Researcher: Which surface of the target does this antibody Fv cover?

Modeller: It covers a largely helical patch of bacterial small ribosomal subunit protein bS16, including a connecting loop, where charged and hydrophobic side chains mix. The structures and all verdicts on binding here come from computation, not experiment.

Researcher: The target sequence is: MLRIRLRRMGSNHKPYYRIVVSDSRRTPSGSFVDAIGTYDPRKDPARVNLDVEKALDWMRKGAHPSETVRSLIGKARAAQPGPSVGTLAQAAPVGTAPEQPDPPVEAAT

The starting Fv, numbered sequentially along each chain, is: VH: EVQLEESGGGLVTPGGSLRLSCAASGYTDDFEIMSWVRQTPEKRLEWVAFIITGISFTSYPDTVKGRFTISRDDAKNTLYLQMSSLQSEDTAMYYCTRPHGPAMEYWGRGTTLTVSS VL: QAVVTQESALTTSPGETVTLTCRSSTGALTTDDNVNWVQEKPDHLFTGLIGAIDNRVAGVPVRFSGSLIGGKAALTITGAQTEDEAIYFCALLLSYSVVFGGGTKLTVL

Predicted structure:
């Protein structure tokens, strides 16, 4: 099953995430099918750099986003330049901690 | 088993409004991409809306944007298409569809909308 | 706007192999594209056959296969049967839209 989830990058003292597509049925040794963005929670507001079109394409191919990634898609859309009519503030609170499903075989570097 | 049942079609005069419903049964997911697709009298298929549940994302072609609204009642597992300012070109059989993986696997039997004076 | 083009009609015989094609006006289709094949039988009975070029829906007979041929999506029926007489639509599933072809009427004589 394809999933879209956060993958922690960097050291323990600098949390930084990639937004990746992975196949949960394959060997989970840190491999992924595609990388579609980044998430930096250390910024204010938190910085989300997400290719929303690419995320939608993967979801049409059956990729299932985590709840945290669903929230990040909403943030990325609100920040998108374009013909957004109406000031849609972020409707749902984004106070949920990011999902951090560390692969079972991966150790911090 | 997934089953889809459309309802709410009928005869409407130009400028009128109508709401279509699509009741879904069987397996449900909190994340789905559901669509409305219509088949015109000329037998062409046209996509008219989709919704991504779980992230409040909707999309429409320019031909219906501003006149049609797709929505979902999660408690009833029911998809809606609210249509307004109906025109003769909106005459069609309307289907809801539900994917499985990358495919638009599940289709209902459709409900007919006729827009005529 | 993308235009998706299919043969209007094809005729085959039981036991023969027939290939339907689907072309996009935006250029050659690749494995990154999500092309669906949908079957319409009387009366208005629609079922999905193939997604993302070559992913056969569970329960669809193995005689149906999807592929890329020369930048076109292709639906091949290997050993056509009389019950395969139907209209076959291809659809290009894009991030924000869906584009259907005009449909191919397959006659099995």
């Amino acid at each position: 099953m394809l999933r879209i989830r956060l993958r922690r990058m960097g050291s323990n003292h600098k949390p930084y995430y990639r937004i990746v597509v992975s196949d949960s049925r394959r060997t989970p040794s840190g491999s992924f099918v595609d990388a579609i963005g980044t998430y930096d929670p250390r910024k204010d507001p938190a910085r989300v750099n997400l290719d929303v079109e690419k995320a939608l394409d993967w979801m049409r191919k059956g990729a299932h986003p985590s709840e945290t990634v669903r929230s990040l898609i909403g943030k990325a859309r609100a920040a998108q330049p374009g013909p957004s009519v109406g000031t849609l503030a972020q409707a749902a609170p984004v106070g949920t901690a990011p999902e951090q499903p560390d692969p079972p075989v991966e150790a911090a570097t | 088993e997934v089953q889809l049942e459309e309802s709410g079609g009928g005869l409407v005069t130009p400028g009128g409004s109508l709401r279509l419903s699509c009741a879904a049964s069987g397996y449900t997911d909190d994340f789905e991409i559901m669509s409305w697709v219509r088949q015109t009298p000329e037998k062409r298929l046209e996509w008219v809306a989709f919704i991504i549940t779980g992230i409040s994302f909707t999309s429409y072609p320019d031909t219906v944007k501003g006149r049609f609204t797709i929505s979902r009642d999660d408690a009833k597992n029911t998809l809606y298409l609210q249509m307004s300012s109906l025109q003769s070109e909106d005459t069609a059989m309307y289907y809801c569809t539900r994917p499985h993986g990358p495919a638009m696997e599940y289709w209902g039997r459709g409900t007919t909308l006729t827009v005529s004076s | 706007q993308a235009v998706v083009t299919q043969e209007s009609a094809l005729t085959t015989s039981p036991g023969e192999t027939v290939t339907l094609t689907c072309r996009s006006s935006t250029g050659a289709l690749t494995t990154d594209d999500n092309v669906n094949w949908v079957q319409e039988k009387p009366d208005h009975l629609f079922t999905g056959l193939i997604g993302a070029i070559d992913n056969r829906v569970a329960g669809v007979p193995v005689r149906f296969s999807g592929s890329l041929i020369g930048g076109k999506a292709a639906l091949t029926i290997t050993g056509a049967q009389t019950e395969d007489e139907a209209i076959y639509f291809c659809a290009l599933l894009l991030s924000y839209s869906v584009v259907f072809g005009g449909g191919t009427k397959l006659t099995v004589l």

What happens with VH isoleucine 55 to asparagine plus VL serine 97 to glutamate?

Modeller: Ile55 in CDR-H2 rests against target Arg70, while Ser97 in CDR-L3 only grazes target Arg60. The modelled interface deteriorates. Asn55 finds no stable partner and Glu97 stays marginal. The Fv shifts, bringing VH Ile52 against target Met59 but breaking VH Asp30's salt bridge to Arg70. Losing hydrophobic packing at 55 is a plausible cause, though the mutations are not separated.

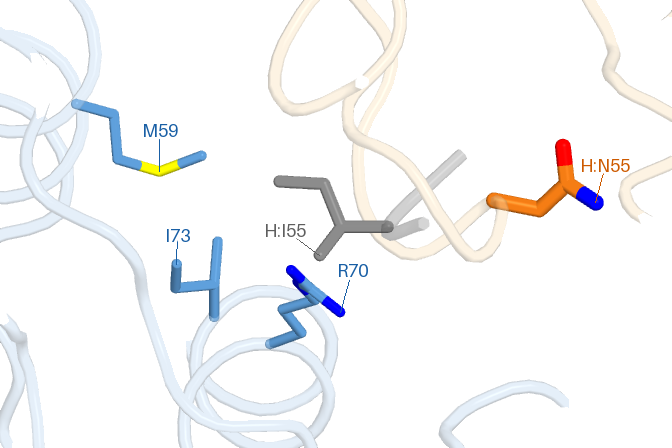
VH isoleucine 55 to asparagine near target Met59, Arg70 and Ile73, with the old side chain gray, the new one orange and target residues blue. Here and below, any dashes link polar atoms that lie close in one sampled model; a bond that most other predictions lack is treated as absent in the text.

Researcher: And VL aspartate 32 to serine?

Modeller: Asp32 in CDR-L1 hydrogen-bonds through its backbone to target Lys61. Predicted binding is about the same, so the starting design remains the current lead. Serine keeps that bond despite a shift in pose, suggesting the acidic side chain adds little.

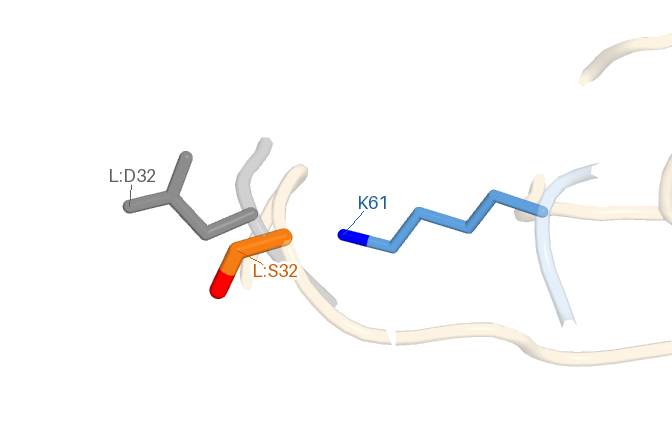
VL aspartate 32 to serine beside target Lys61.

Researcher: What about VH aspartate 29 to glutamate, VH glycine 101 to valine and VL asparagine 34 to valine?

Modeller: On the target, Asp29 hydrogen-bonds to His64, Gly101 in CDR-H3 skims Arg60, Lys61 and Gly62, and Asn34 hydrogen-bonds to the Arg60 backbone. The variant is predicted to bind far more weakly, with no reliable placement. Valine cannot make Asn34's side-chain bond and may crowd position 101, but neither can be singled out.

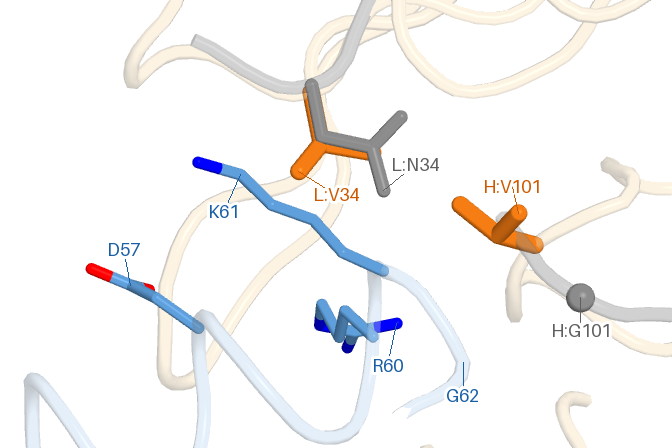
VH glycine 101 to valine and VL asparagine 34 to valine, overlaid on the earlier pose near target Arg60, Lys61 and Gly62.

Researcher: How about three VH mutations: phenylalanine 31 to proline, phenylalanine 57 to tyrosine and glycine 101 to serine?

Modeller: Phe31 in CDR-H1 nestles among target Met59, His64, Pro65 and Arg70. Phe57 lies against target Leu56 and Arg77, and Gly101 has only glancing contacts. The combination is expected to hurt badly, and no trustworthy complex emerges. Proline removes a well-connected ring and constrains the backbone, which could contribute.

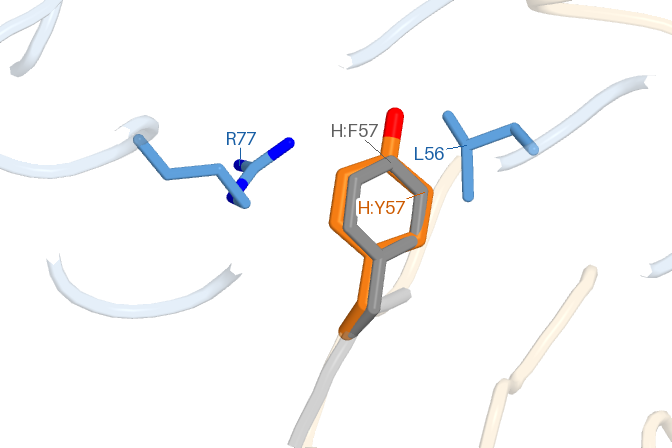
VH phenylalanine 57 to tyrosine, overlaid on the earlier pose beside target Leu56 and Arg77.

Researcher: What does VL leucine 93 to valine do?

Modeller: Leu93 in CDR-L3 presses against target Arg60. The modelled interface improves, and this variant becomes the current lead. Valine keeps the contact, while the pose shifts and VL Ser95 loses some contacts with target Glu53, Leu56 and Asp57. A shorter side chain may seat Arg60 better, but the contacts do not explain the gain.

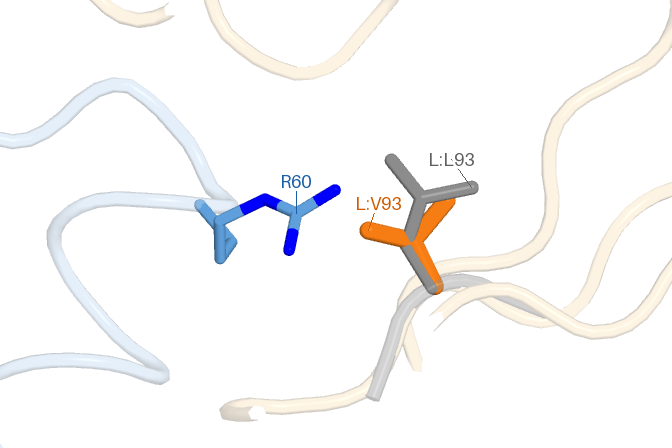
VL leucine 93 to valine beside target Arg60, with the old binder overlaid on the new pose.

Researcher: And VL serine 95 to lysine?

Modeller: In the current lead, Ser95 hydrogen-bonds to the backbone of target Glu53. The mutation is predicted to diminish binding sharply. Lysine forms a salt bridge with Glu53 and touches Leu56 and Asp57, but the Fv moves. VH Ile33, Ile55 and Phe57 lose their packing with target Arg60, Met59 and Leu56, respectively. Accommodating the long side chain apparently costs more than the charge pair returns.

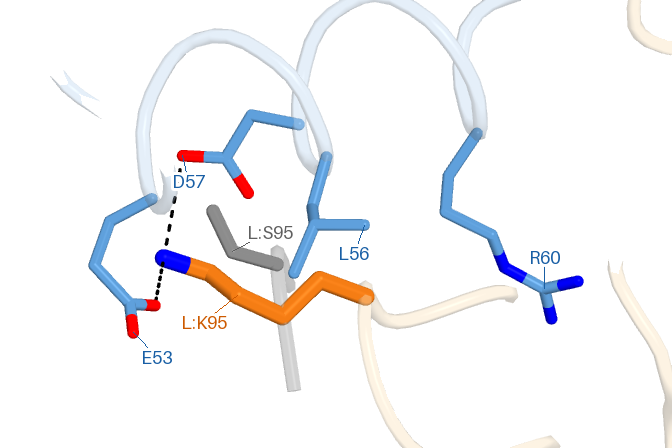
VL serine 95 to lysine among target Glu53, Leu56, Asp57 and Arg60.

Researcher: What about VH phenylalanine 31 to tryptophan with VH phenylalanine 57 to tyrosine?

Modeller: Phe31 spans target Met59, His64, Pro65 and Arg70, and Phe57 covers Leu56 and Arg77. The modelled interface deteriorates greatly. Tyr57 keeps both partners, but Trp31 retains only Met59 and His64, and VH Ile55 slips off Met59. The larger ring may fit poorly, although tyrosine's added hydroxyl could also matter.

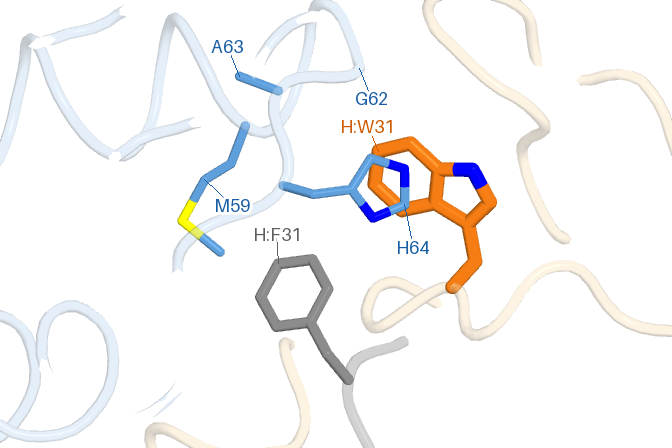
VH phenylalanine 31 to tryptophan near target Met59 and His64, with the old binder overlaid on the new pose.

Researcher: How does VH glycine 101 to threonine fare alone?

Modeller: Gly101 brushes target Arg60, Lys61 and Gly62. Threonine is expected to hurt severely, leaving no credible docking arrangement. This spot probably lacks room for a side chain or needs glycine's backbone freedom. Either would also fit the earlier variants carrying valine or serine here.

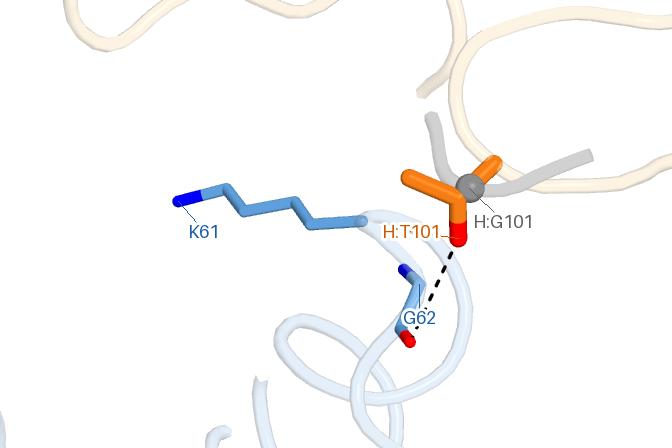
VH glycine 101 to threonine beside target Lys61 and Gly62.

Researcher: And VH serine 59 to glutamine, VL aspartate 32 to tryptophan and VL valine 93 to aspartate?

Modeller: Ser59 has no consistent partner, Asp32's backbone bonds to target Lys61, and Val93 leans on target Arg60. This variant is predicted to bind much more weakly, and its position on the target is uncertain. Tryptophan adds considerable bulk and aspartate puts charge at a packing position. Either might interfere, as might glutamine.

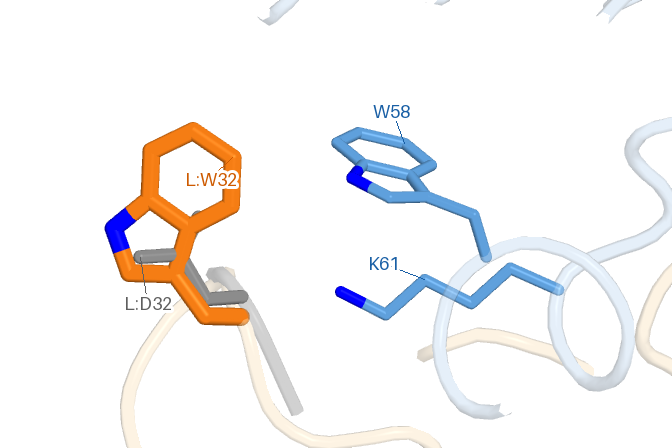
VL aspartate 32 to tryptophan, overlaid on the earlier pose near target Trp58 and Lys61.

Researcher: What about VL leucine 94 to glycine with VL serine 95 to alanine?

Modeller: Leu94's backbone hydrogen-bonds to target Arg60, and Ser95 bonds to the backbone of target Glu53. The pair is predicted to boost binding and joins the current lead. Gly94 keeps the Arg60 bond, which needs no side chain. Ala95 fits against Glu53 and Leu56 and makes a backbone hydrogen bond to Asp57. Trimming the loop may let it settle against the helix, though the credit cannot be divided.

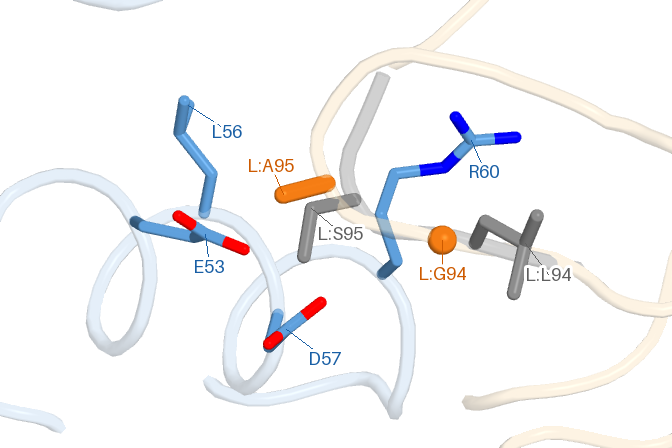
VL leucine 94 to glycine and serine 95 to alanine near target Glu53, Leu56, Asp57 and Arg60.

Researcher: And VH isoleucine 33 to glutamate with VL asparagine 34 to phenylalanine?

Modeller: Ile33 contacts target Met59 and Arg60, while Asn34 bonds to the Arg60 backbone and touches Lys61. Together the mutations are predicted to diminish binding greatly, and no dependable pose results. Glutamate brings charge to a hydrophobic contact, and phenylalanine replaces a hydrogen-bonding amide with bulk, so both are suspects.

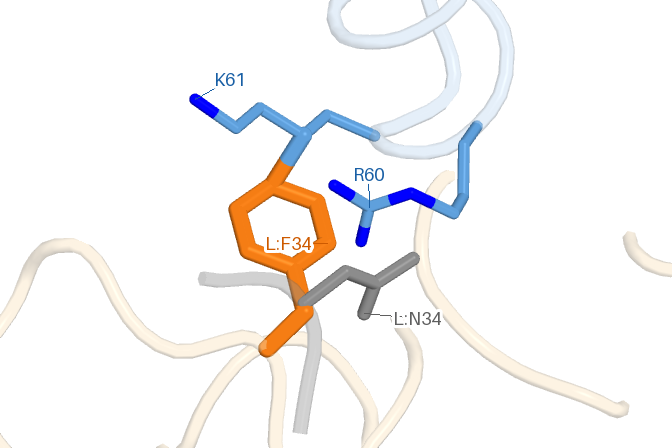
VL asparagine 34 to phenylalanine beside target Arg60 and Lys61.

Researcher: How about VH phenylalanine 31 to isoleucine, phenylalanine 50 to leucine and isoleucine 55 to methionine?

Modeller: On the target, Phe31 bridges Met59, His64, Pro65 and Arg70, and Phe50 lies against Arg60. Ile55 now touches Met59, Arg70 and Ile73, with a backbone bond to Arg77. The modelled interface deteriorates markedly. In the shifted pose, Ile31 keeps only Pro65 and Arg70, Leu50 scarcely reaches Arg60, and Met55 keeps only Met59 and Ile73. All the replacements are hydrophobic, so shape seems to matter too.

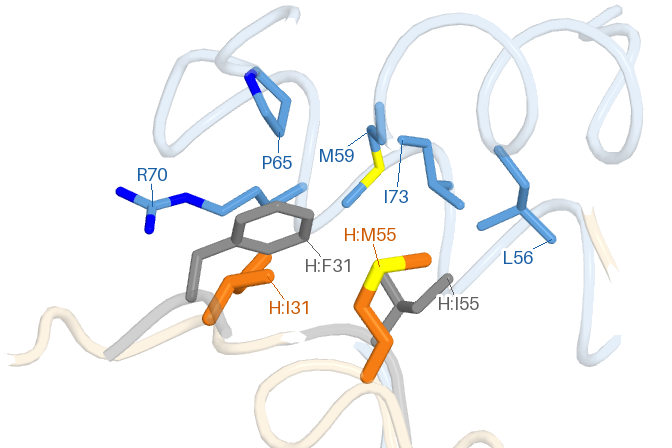
VH isoleucine 55 to methionine and phenylalanine 31 to isoleucine near target Met59, Pro65, Arg70 and Ile73, with the old binder overlaid on the new pose.

Researcher: What happens with VL aspartate 32 to serine, tyrosine 96 to arginine and valine 98 to threonine?

Modeller: Asp32's backbone bonds to target Lys61, Tyr96 covers target Glu53 and Leu56, and Val98 just reaches target Arg60. The variant is predicted to bind more tightly, and all three mutations enter the current lead. Arg96 preserves the packing and adds a salt bridge to Glu53, while Thr98's hydroxyl allows a hydrogen bond to Arg60. As the pose adjusts, VH Ile52 meets Met59, and VL Ala95 gives up its Glu53 contact and Asp57 bond. Ser32 keeps its bond and was neutral alone, so the gain probably comes from 96, 98 or both.

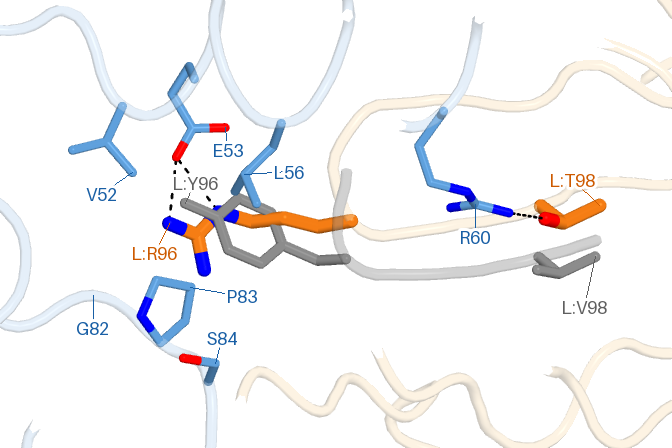
VL tyrosine 96 to arginine and valine 98 to threonine near target Glu53, Leu56 and Arg60.

Researcher: And VH isoleucine 52 to proline with VH proline 102 to serine?

Modeller: Ile52 sits against target Met59, and Pro102 against target Lys61. These mutations are expected to hurt substantially. Ser102 still touches Lys61, but Pro52 has no lasting contact, and VH Ile55 loses its backbone bond to target Arg77 as the Fv shifts. Adding one proline and removing another may reshape both loops.

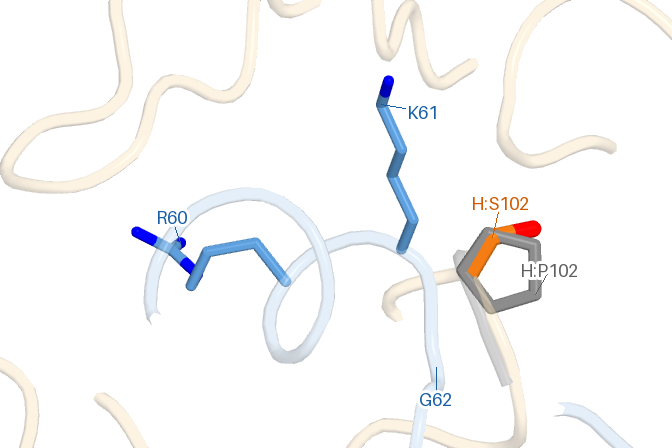
VH proline 102 to serine near target Arg60, Lys61 and Gly62, with the old binder overlaid on the new pose.

Researcher: What about VH aspartate 29 to lysine with VL alanine 95 to serine?

Modeller: Asp29 now only brushes target His64, and Ala95 rests on target Leu56 and Asp57. The modelled interface is about as good as before, so the current lead stands. Lys29 has no regular partner, while Ser95 keeps the packing and hydrogen-bonds to Glu53. Unless the effects cancel, 29 is tolerant and 95 accepts either small residue.

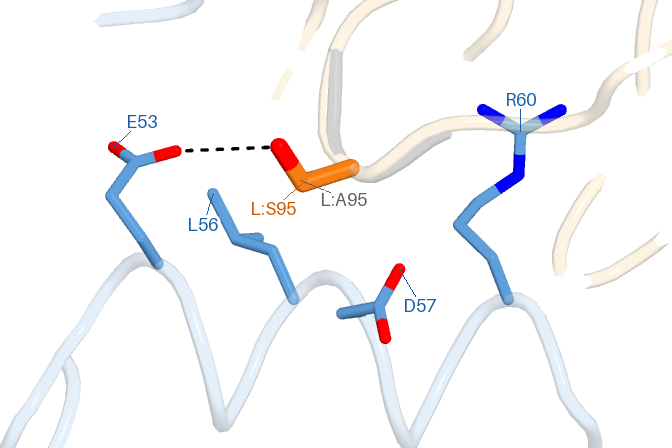
VL alanine 95 to serine near target Glu53, Leu56 and Asp57, with the old binder overlaid on the new pose.

Researcher: And VH phenylalanine 31 to isoleucine with VH phenylalanine 50 to proline?

Modeller: Phe31 contacts target Met59, His64, Pro65 and Arg70, and Phe50 flanks target Arg60. Far weaker binding is predicted, with no convincing placement. Losing both rings probably strips away important packing, and proline may also distort the backbone.

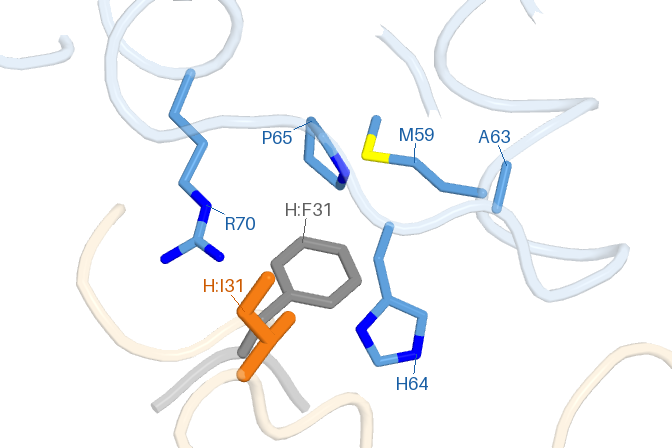
VH phenylalanine 31 to isoleucine, overlaid on the earlier pose near target Met59, His64, Pro65 and Arg70.

Researcher: Which design comes out best overall?

Modeller: The one with VL Ser32, Val93, Gly94, Ala95, Arg96 and Thr98, and an unchanged VH. It is predicted to bind far more tightly than the starting design, with a confidently modelled interface. Its sequence is: VH: EVQLEESGGGLVTPGGSLRLSCAASGYTDDFEIMSWVRQTPEKRLEWVAFIITGISFTSYPDTVKGRFTISRDDAKNTLYLQMSSLQSEDTAMYYCTRPHGPAMEYWGRGTTLTVSS VL: QAVVTQESALTTSPGETVTLTCRSSTGALTTSDNVNWVQEKPDHLFTGLIGAIDNRVAGVPVRFSGSLIGGKAALTITGAQTEDEAIYFCALVGARSTVFGGGTKLTVL

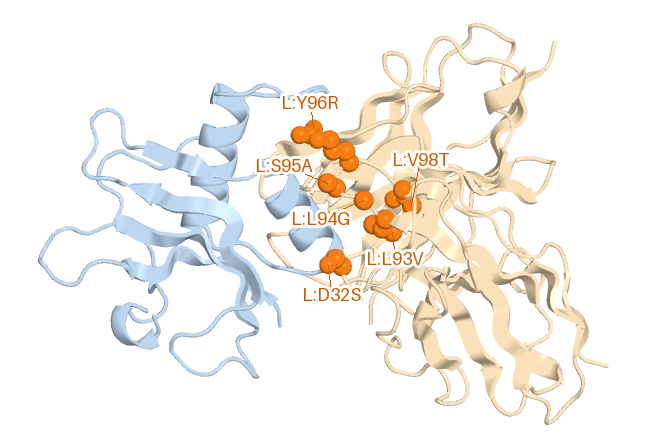
The final complex, with the target pale blue, the binder pale orange and side chains that differ from the start as orange spheres.

Researcher: So what does this target want from a binder?

Modeller: The predictions favor enclosing target Arg60, with packing from VH Ile33, VH Phe50 and VL Val93, and hydrogen bonds from VL Asn34, Thr98 and the Gly94 backbone. They favor well-shaped hydrophobic side chains in VH: Phe31, Ile52 and Ile55 around target Met59, and Phe57 over Leu56 and Arg77. Salt bridges join VH Asp30 to target Arg70 and VL Arg96 to target Glu53. VL 94 and 95 suit small residues.

Avoid replacing VH Gly101 or putting a long side chain at VL 95, even for a salt bridge. Variants replacing VH Phe31, Phe50 or Ile55, or VL Asn34, also fare poorly, though always with other mutations present. The predictions favor preserving that packing and adding polar contacts only where they leave it intact.